# DUF2019 domain: antibody interface notes

## The target and its site

The target is a bacterial DUF2019 domain-containing protein, and the binder is an antibody Fv with a heavy and a light chain. Numbering is sequential along each chain.

Target sequence: MTIDEIKIAYRMHATAHGKATMTGDYKAANRSHDELVALVPVMRSFGEAGTAALRELTEDADEAVVCWSATHLLASDEGKALGALEPLARKPGPIGFNAKMVIQQWKKGELPLP

Starting design, heavy and light: VH: DVQLQESGPGLVKPSQSLSLTCSVTGYPITFFYDWNWIRQFPGNKLEWMGYIAFYGDTGYNPSLKNRVSITRDTSKNQFFLKLNSVTAEDTARYYCTRESQKNAYWGQGTLVTVSA VL: DIVMTQSQKFMSTSVGDRVSITCKASQNIDKYVAWYQQKPGQSPKLLIYSATSRHTGVPDRFTGSGSGTDFTLTINNMKSEDLADYFCQQNLKNRDTFGAGTKLELK

Modelled complex:
Amino acid sequence: MTIDEIKIAYRMHATAHGKATMTGDYKAANRSHDELVALVPVMRSFGEAGTAALRELTEDADEAVVCWSATHLLASDEGKALGALEPLARKPGPIGFNAKMVIQQWKKGELPLP
Amino acid sequence: DVQLQESGPGLVKPSQSLSLTCSVTGYPITFFYDWNWIRQFPGNKLEWMGYIAFYGDTGYNPSLKNRVSITRDTSKNQFFLKLNSVTAEDTARYYCTRESQKNAYWGQGTLVTVSA
Amino acid sequence: DIVMTQSQKFMSTSVGDRVSITCKASQNIDKYVAWYQQKPGQSPKLLIYSATSRHTGVPDRFTGSGSGTDFTLTINNMKSEDLADYFCQQNLKNRDTFGAGTKLELK
């Protein structure tokens, strides 16, 4: 896969996870999570190009894409990742909850990143 | 490694409530995956009972006629099943699971017998 | 609900045989089928996901095929440890639905 194809796939699965979460579709949510996790090692294999792709995704219009990409960016660019997560963490709903939990688990050194 | 383990009473009297615990190790129940209860009857039929989302919302199989509830304790990384007004037809092996497309984590299951 | 039908409740086979277990969905579910193996006294174990993909550690003798509504699990060179119940499951939509299972027996 090219880095452009990976970004398209990542955005697609993050968007799908957000939609599934909003509708209570646990099968689609868990499926989308699996696909996102599988993309992280592939993106990492591109080195800085993969990190740059995650940075771009943190600026997406879809808050689910922002939350997921910032989560996976934490290990490579903590400042950019936290800058994206902290505003989300102030919001109500599942994405706000996710961002809060990601920040808490990261600061404790307990976040299970792929 | 993600591991799930069911626990609770193995014998419940008719008309009482069945209460089970799923203890999860190796993964936080609040981190992006949703979690399920599934039971298996004598004769091997599998029935999905309900789920609890990573953020706490729940959904249930309508065939259970609102007898089922799922709750959790995030500080203990546990989620719970309560099934009210049980009859002999609720005798089954109860599993907690985290199922996705590429992976399926099932506990060992716990047998619950409903008998006078 | 999407109904998953396994028309054979029991199948008799011998070590070394090729065995095919079928599953039919009540509507088009594309590739969103899983196959589980359950041995006596154990929980179900994922064998195949997405109709054709083997889960980690599953031997090459297990293959999945099909799409849409008709799915098959094939065991090539059947071994005694493959004696188990086999279930198909749809993974497209809430709620989980499973086939009734196919029990594989010797002889």

The site is mostly helical. One part is polar and charged, with Y26, K27, N30, R31, D34 and E35. Another is more hydrophobic, with W68, F97, M101 and V102, and H17 and H33 lie close by. The loop residues G24, D25, L111 and P112 complete it. The structures are computed, and every gain, loss or neutral result below is likewise a calculated estimate, not a measurement.

## CDR-H3 and CDR-H1 over the polar helix

If we introduce heavy S100→R, what we will see is much looser predicted binding, so the starting design remains the current lead. S100 sits in CDR-H3, where it packs against target N30 and hydrogen-bonds to target D34. With arginine the model finds no reliable placement, so any new contacts are unknown. Arginine could in principle pair with D34, so its bulk in a spot that holds a small serine is the likelier problem.

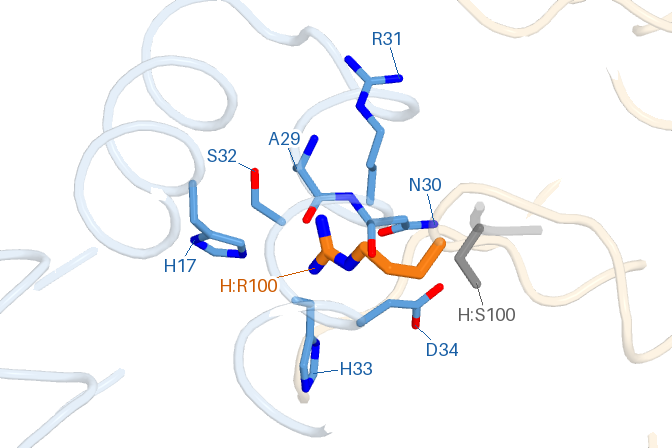
Heavy S100→R laid onto the earlier design's pose, with the old side chain in gray, the new one in orange and target residues including N30, R31 and D34 in blue. The close-ups each come from a single predicted structure, whose polar contacts are dashed; the discussion ignores those that don't recur across predictions.

The heavy N36→I variant shows essentially unchanged predicted binding, and the current lead stays. N36, in CDR-H1, packs on target Y26, and isoleucine does the same. Elsewhere, heavy E99 gains a salt bridge with target K27, while heavy F32, D34 and Y51 each lose a hydrogen bond to the target. These shifts may roughly cancel.

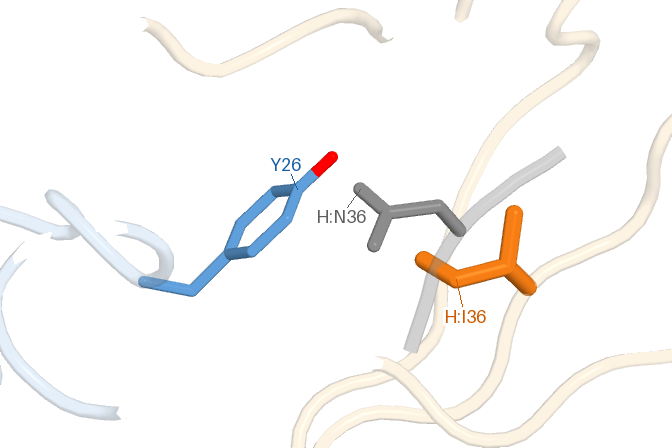
Heavy N36→I beside target Y26.

## CDR-H2 and its neighbors

Probably, heavy Y55→F/E99→R leaves the binder holding the target far less tightly, by prediction, and the lead is kept. In CDR-H2, the Y55 side chain hydrogen-bonds to the backbone of target T21 and packs on T21, P94 and F97. In CDR-H3, the E99 backbone hydrogen-bonds to target N30. The variant has no dependable pose. Phenylalanine lacks the hydroxyl needed for the T21 bond, which may contribute, but the two replacements are not separated.

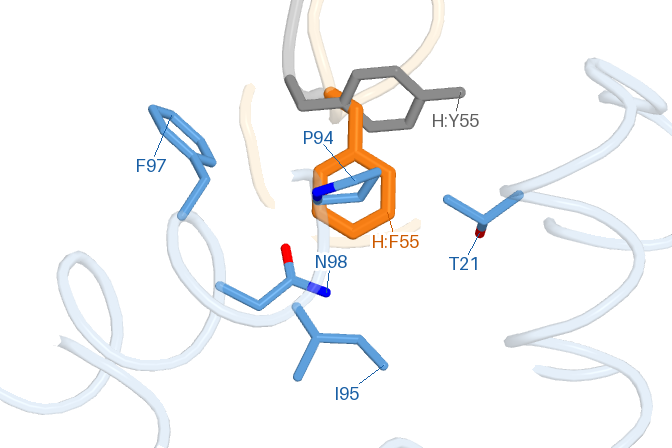
Heavy Y55→F laid onto the earlier design's pose, near target T21, P94 and F97.

Looking at heavy D34→Y with light D96→W, the predicted binding verdict is unfavorable, and the lead does not change. Heavy D34, in CDR-H1, packs on target Y26 and bonds through its backbone to N30. Light D96, in CDR-L3, forms a salt bridge with target K27. In the variant the whole binder sits differently: heavy Y34 reaches target Q105, P112 and the backbone of E110, and light W96 has no steady contact. Tryptophan has no charge to offer K27, a plausible part of the loss, though the pair does not show which replacement matters more.

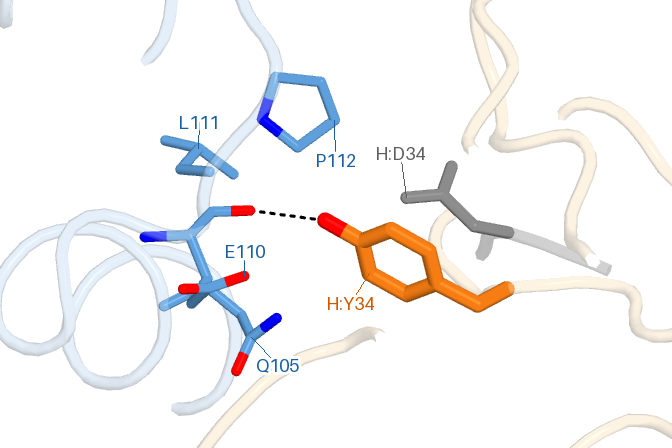
Heavy D34→Y near target Q105, E110 and P112, with the old binder laid onto the new pose.

If we introduce heavy F54→K/light D96→Y, what we will see is much looser binding, according to the model, and the lead holds. F54, in CDR-H2, packs on target H17, T21 and N98, while light D96 again supplies the salt bridge to K27. No trustworthy arrangement emerges for the variant. Lysine puts a charge where an aromatic ring was packed, which probably suits this surface poorly, but the loss of D96 is mixed into the same result.

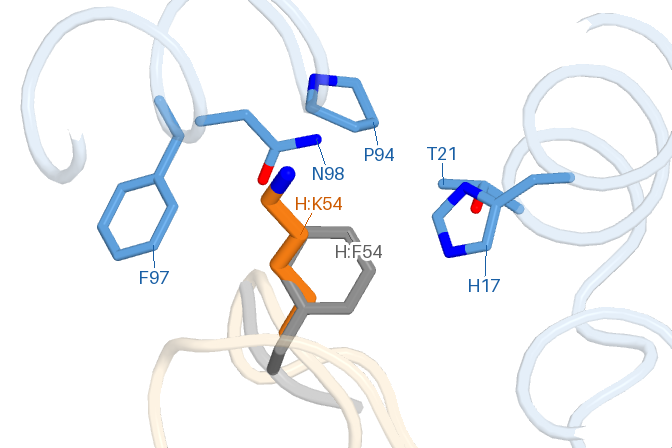
Heavy F54→K laid onto the earlier design's pose, near target H17, T21, F97 and N98.

The heavy T30→L/light L92→Y variant shows about the same predicted binding as the lead, which stays in place. T30, in CDR-H1, packs on target F97, and leucine adds M101. Light L92, in CDR-L3, has only marginal contact with target R31, and tyrosine has no lasting contact at all. Heavy F31 gains packing on M101 and Q105, but the backbone bonds from heavy Q101 and K102 to target D34 disappear. The extra hydrophobic contact is perhaps offset by those losses.

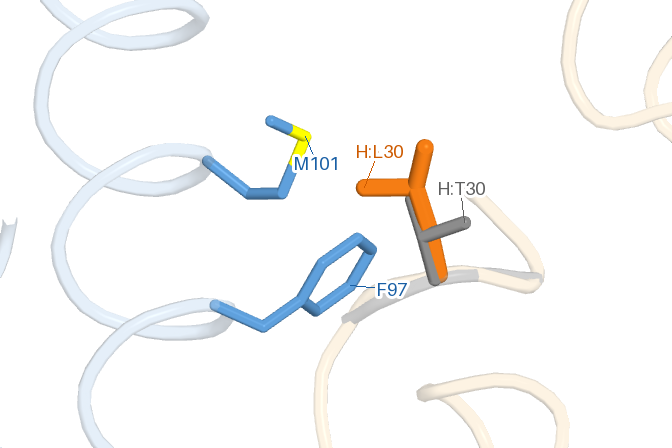
Heavy T30→L beside target F97 and M101.

Probably, heavy Y51→E/S100→D leaves the binder gripping the target far less tightly, as modelled, so the lead is retained. Y51, in CDR-H2, packs on target G24 and Y26, and its side chain bonds to the G24 backbone. S100 holds its place between target N30 and D34. The variant's contacts cannot be read with confidence. An acid at position 100 would bring a second negative charge close to D34, a likely source of repulsion, although Y51→E may be just as harmful.

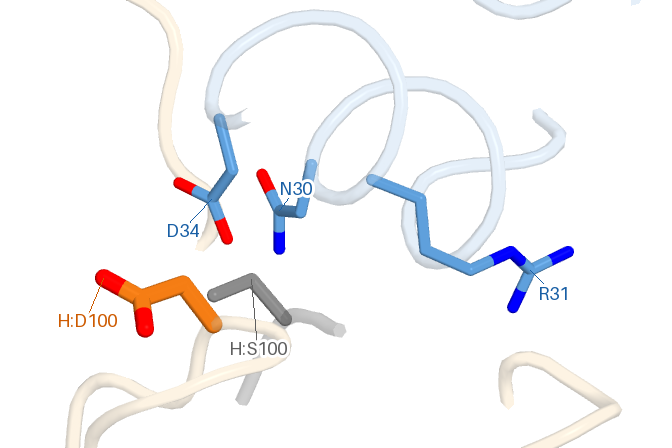
Heavy S100→D near target N30, R31 and D34.

## The CDR-H3 tip and the start of CDR-H1

Looking at heavy Q101→G/K102→R, the predicted binding verdict is strongly favorable, and this design becomes the current lead. Both residues are in CDR-H3. Q101 packs on target R31 and bonds to D34 through its backbone; glycine keeps only the backbone bond. K102 forms a salt bridge with target E35, and arginine keeps it while extending its packing from D34 to A38. Arginine's larger side chain may explain the wider contact, but the share owed to each replacement is unknown.

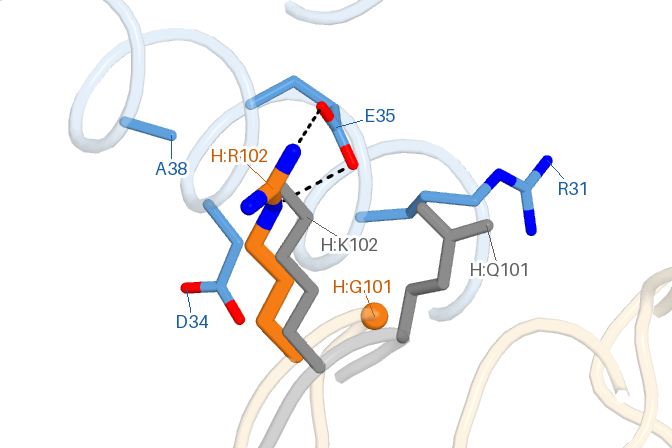
Heavy Q101→G and K102→R near target R31, D34, E35 and A38.

If we introduce heavy P28→L into this lead, what we will see is tighter predicted binding, and the variant takes over as the lead. At the start of CDR-H1, P28 packs on target P112, whereas L28 packs on Q105. Heavy F31 also gains M101, and heavy F32 gives up backbone bonds to H17 and H33. Leucine's longer nonpolar side chain may allow the new packing, but the contacts only partly account for the gain.

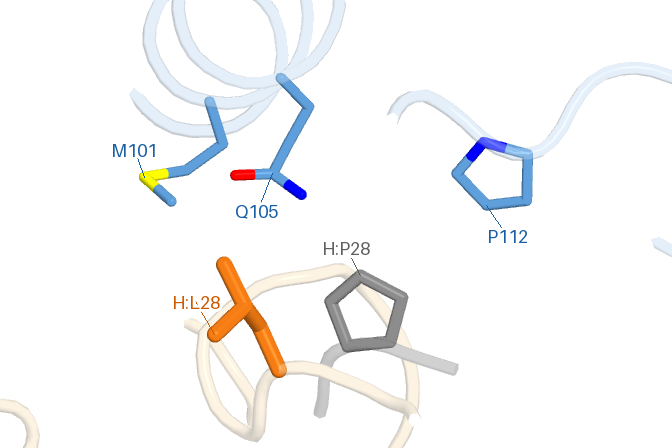
Heavy P28→L near target M101, Q105 and P112.

## CDR-L3 around K27

The light N94→W/D96→E variant shows greatly reduced predicted binding, and the lead is unchanged. The N94 side chain hydrogen-bonds to the backbones of target G24, Y26 and K27. W94 instead packs on D25 and Y26, with only a backbone bond to Y26. E96 preserves the salt bridge to K27, so a missing charge does not explain this result. Losing the asparagine's polar contacts is a reasonable suspect, though E96 is not cleared.

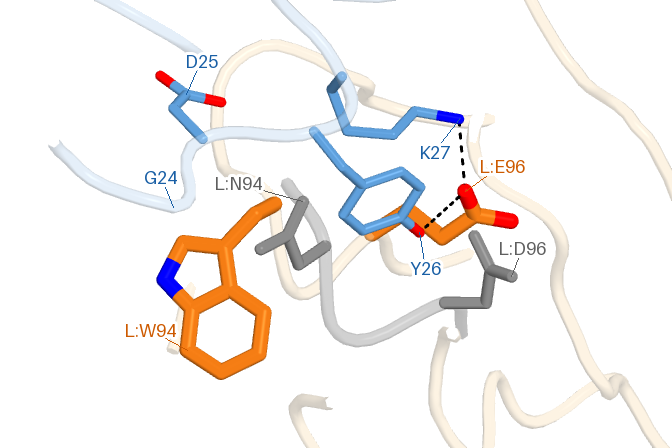
Light N94→W and D96→E near target G24, D25, Y26 and K27.

Probably, light N91→D leaves the binder holding the target just as tightly, by prediction, so the lead remains. N91 bonds to target R31 through its backbone, and D91 keeps that bond while adding a salt bridge and packing with K27. Light D96 already pairs with K27, so a second acid may add little.

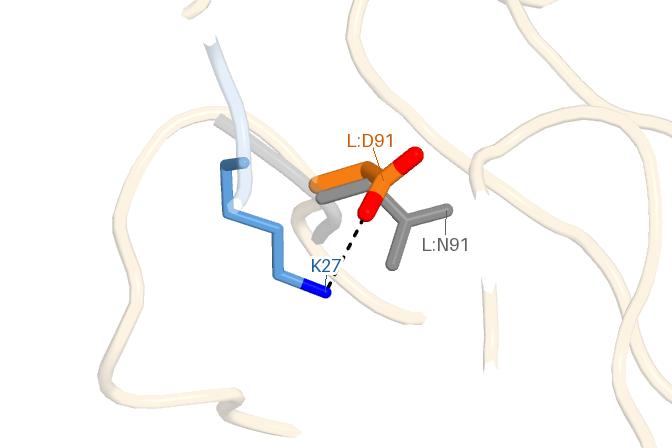
Light N91→D beside target K27.

## CDR-H1 and CDR-H3 near N30 and D34

Looking at heavy Y33→T/D34→Y, the predicted binding verdict is favorable, and the pair is carried forward in a new lead. Y33 packs on target N30 and H33, and threonine keeps only H33. D34 packs on Y26 and hydrogen-bonds to N30. Y34 packs on G24, Y26 and A29, and now meets N30 through its backbone. The larger aromatic side chain probably suits this patch, but the effect belongs to the pair as tested.

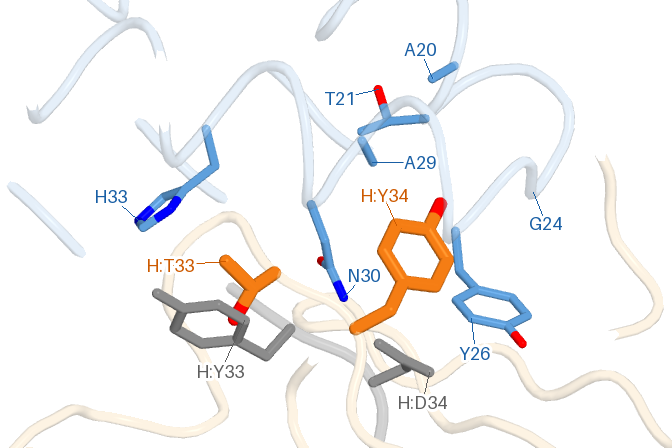
Heavy Y33→T and D34→Y near target G24, Y26, A29, N30 and H33.

If we introduce heavy N103→S/light K93→F, what we will see is looser predicted binding, and the lead stands. S103, in CDR-H3, keeps the backbone bond to target D34 and adds one from its side chain. Light residue 93, in CDR-L3, has only slight contact with K27 before and after. The direct contacts therefore do not explain the drop. Farther off, heavy R98 loses its salt bridge with D34, which may matter more.

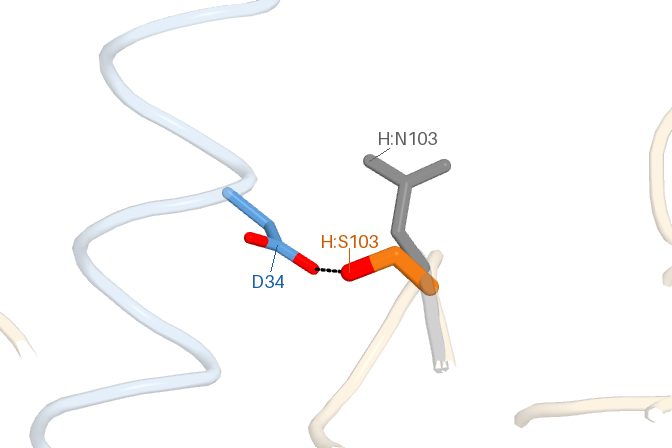
Heavy N103→S beside target D34.

## The CDR-H1 pocket and CDR-L3

The heavy L28→N/F32→L variant shows sharply reduced predicted binding, leaving the lead as it is. F32 packs on target H17, H33, W68, T71, N98 and V102, with backbone bonds to H17 and N98. L32 retains only packing on W68 and N98. N28 moves from Q105 to Y26 and A29, and heavy F31 loses M101, Q105 and P112. Leucine is smaller and lacks the aromatic ring, a likely reason for the thinner contact, with N28 possibly adding to the harm.

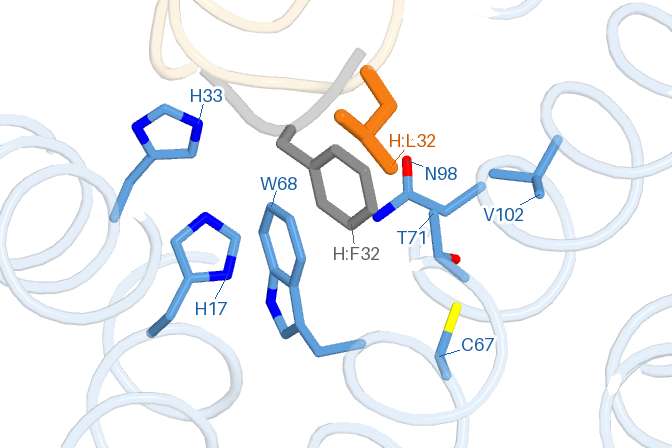
Heavy F32→L near target H17, H33, W68, T71, N98 and V102.

Probably, light N91→S/D96→S leaves the binder attached far less tightly, in the model's estimate, and the lead is not replaced. N91 bonds to target K27 and, through its backbone, to R31. D96 hydrogen-bonds to Y26 and forms the salt bridge with K27. No convincing pose remains with both serines. Serine cannot supply the negative charge that pairs with K27, which may be the main deficit.

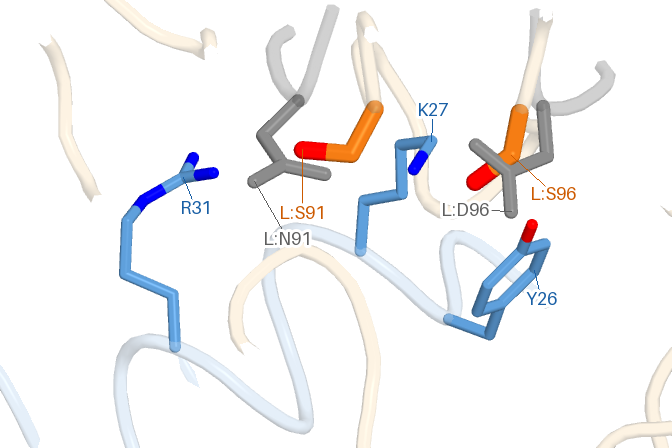
Light N91→S and D96→S laid onto the earlier design's pose, near target Y26, K27 and R31.

## The final design

The best design combines heavy P28→L, Y33→T, D34→Y, Q101→G and K102→R with the original light chain. It is predicted to bind far more tightly than the starting design.

Final design, heavy and light: VH: DVQLQESGPGLVKPSQSLSLTCSVTGYLITFFTYWNWIRQFPGNKLEWMGYIAFYGDTGYNPSLKNRVSITRDTSKNQFFLKLNSVTAEDTARYYCTRESGRNAYWGQGTLVTVSA VL: DIVMTQSQKFMSTSVGDRVSITCKASQNIDKYVAWYQQKPGQSPKLLIYSATSRHTGVPDRFTGSGSGTDFTLTINNMKSEDLADYFCQQNLKNRDTFGAGTKLELK

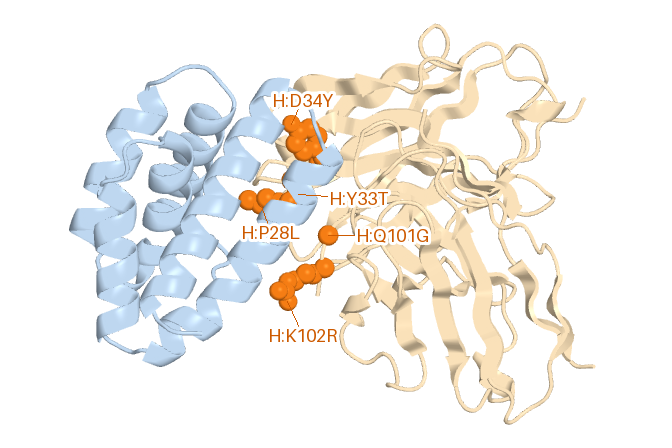
The whole final complex, with the target in pale blue, the binder in pale orange and the side chains that differ from the start as orange spheres.

## What this target wants from a binder

The predictions favor a heavy chain that fills the hydrophobic part of the site with aromatic side chains. F32 is central there, with F31 and F54 beside it, and the replacements F32→L and F54→K each appear in a much weaker pair. Leucine at 28 is favored over proline. Tyrosine at 34 does well alongside T33, but not alongside light W96, so its value seems to depend on context.

Over the polar helix, the predictions favor a small, neutral serine at heavy 100, and arginine at 102 facing target E35, tested only together with G101. Y51 and Y55 are best kept, since both designs that change them fall far behind, though never through that change alone.

On the light chain, D96 pairs with target K27 and N94 holds nearby backbone. Every design that alters D96 is predicted to be weaker, always with a second replacement present. Heavy 36 and light 91 look more tolerant: isoleucine and aspartate, respectively, are neutral there. What to avoid is bulk or added charge at heavy 100, charge in place of packed aromatics, and the loss of the acid facing K27.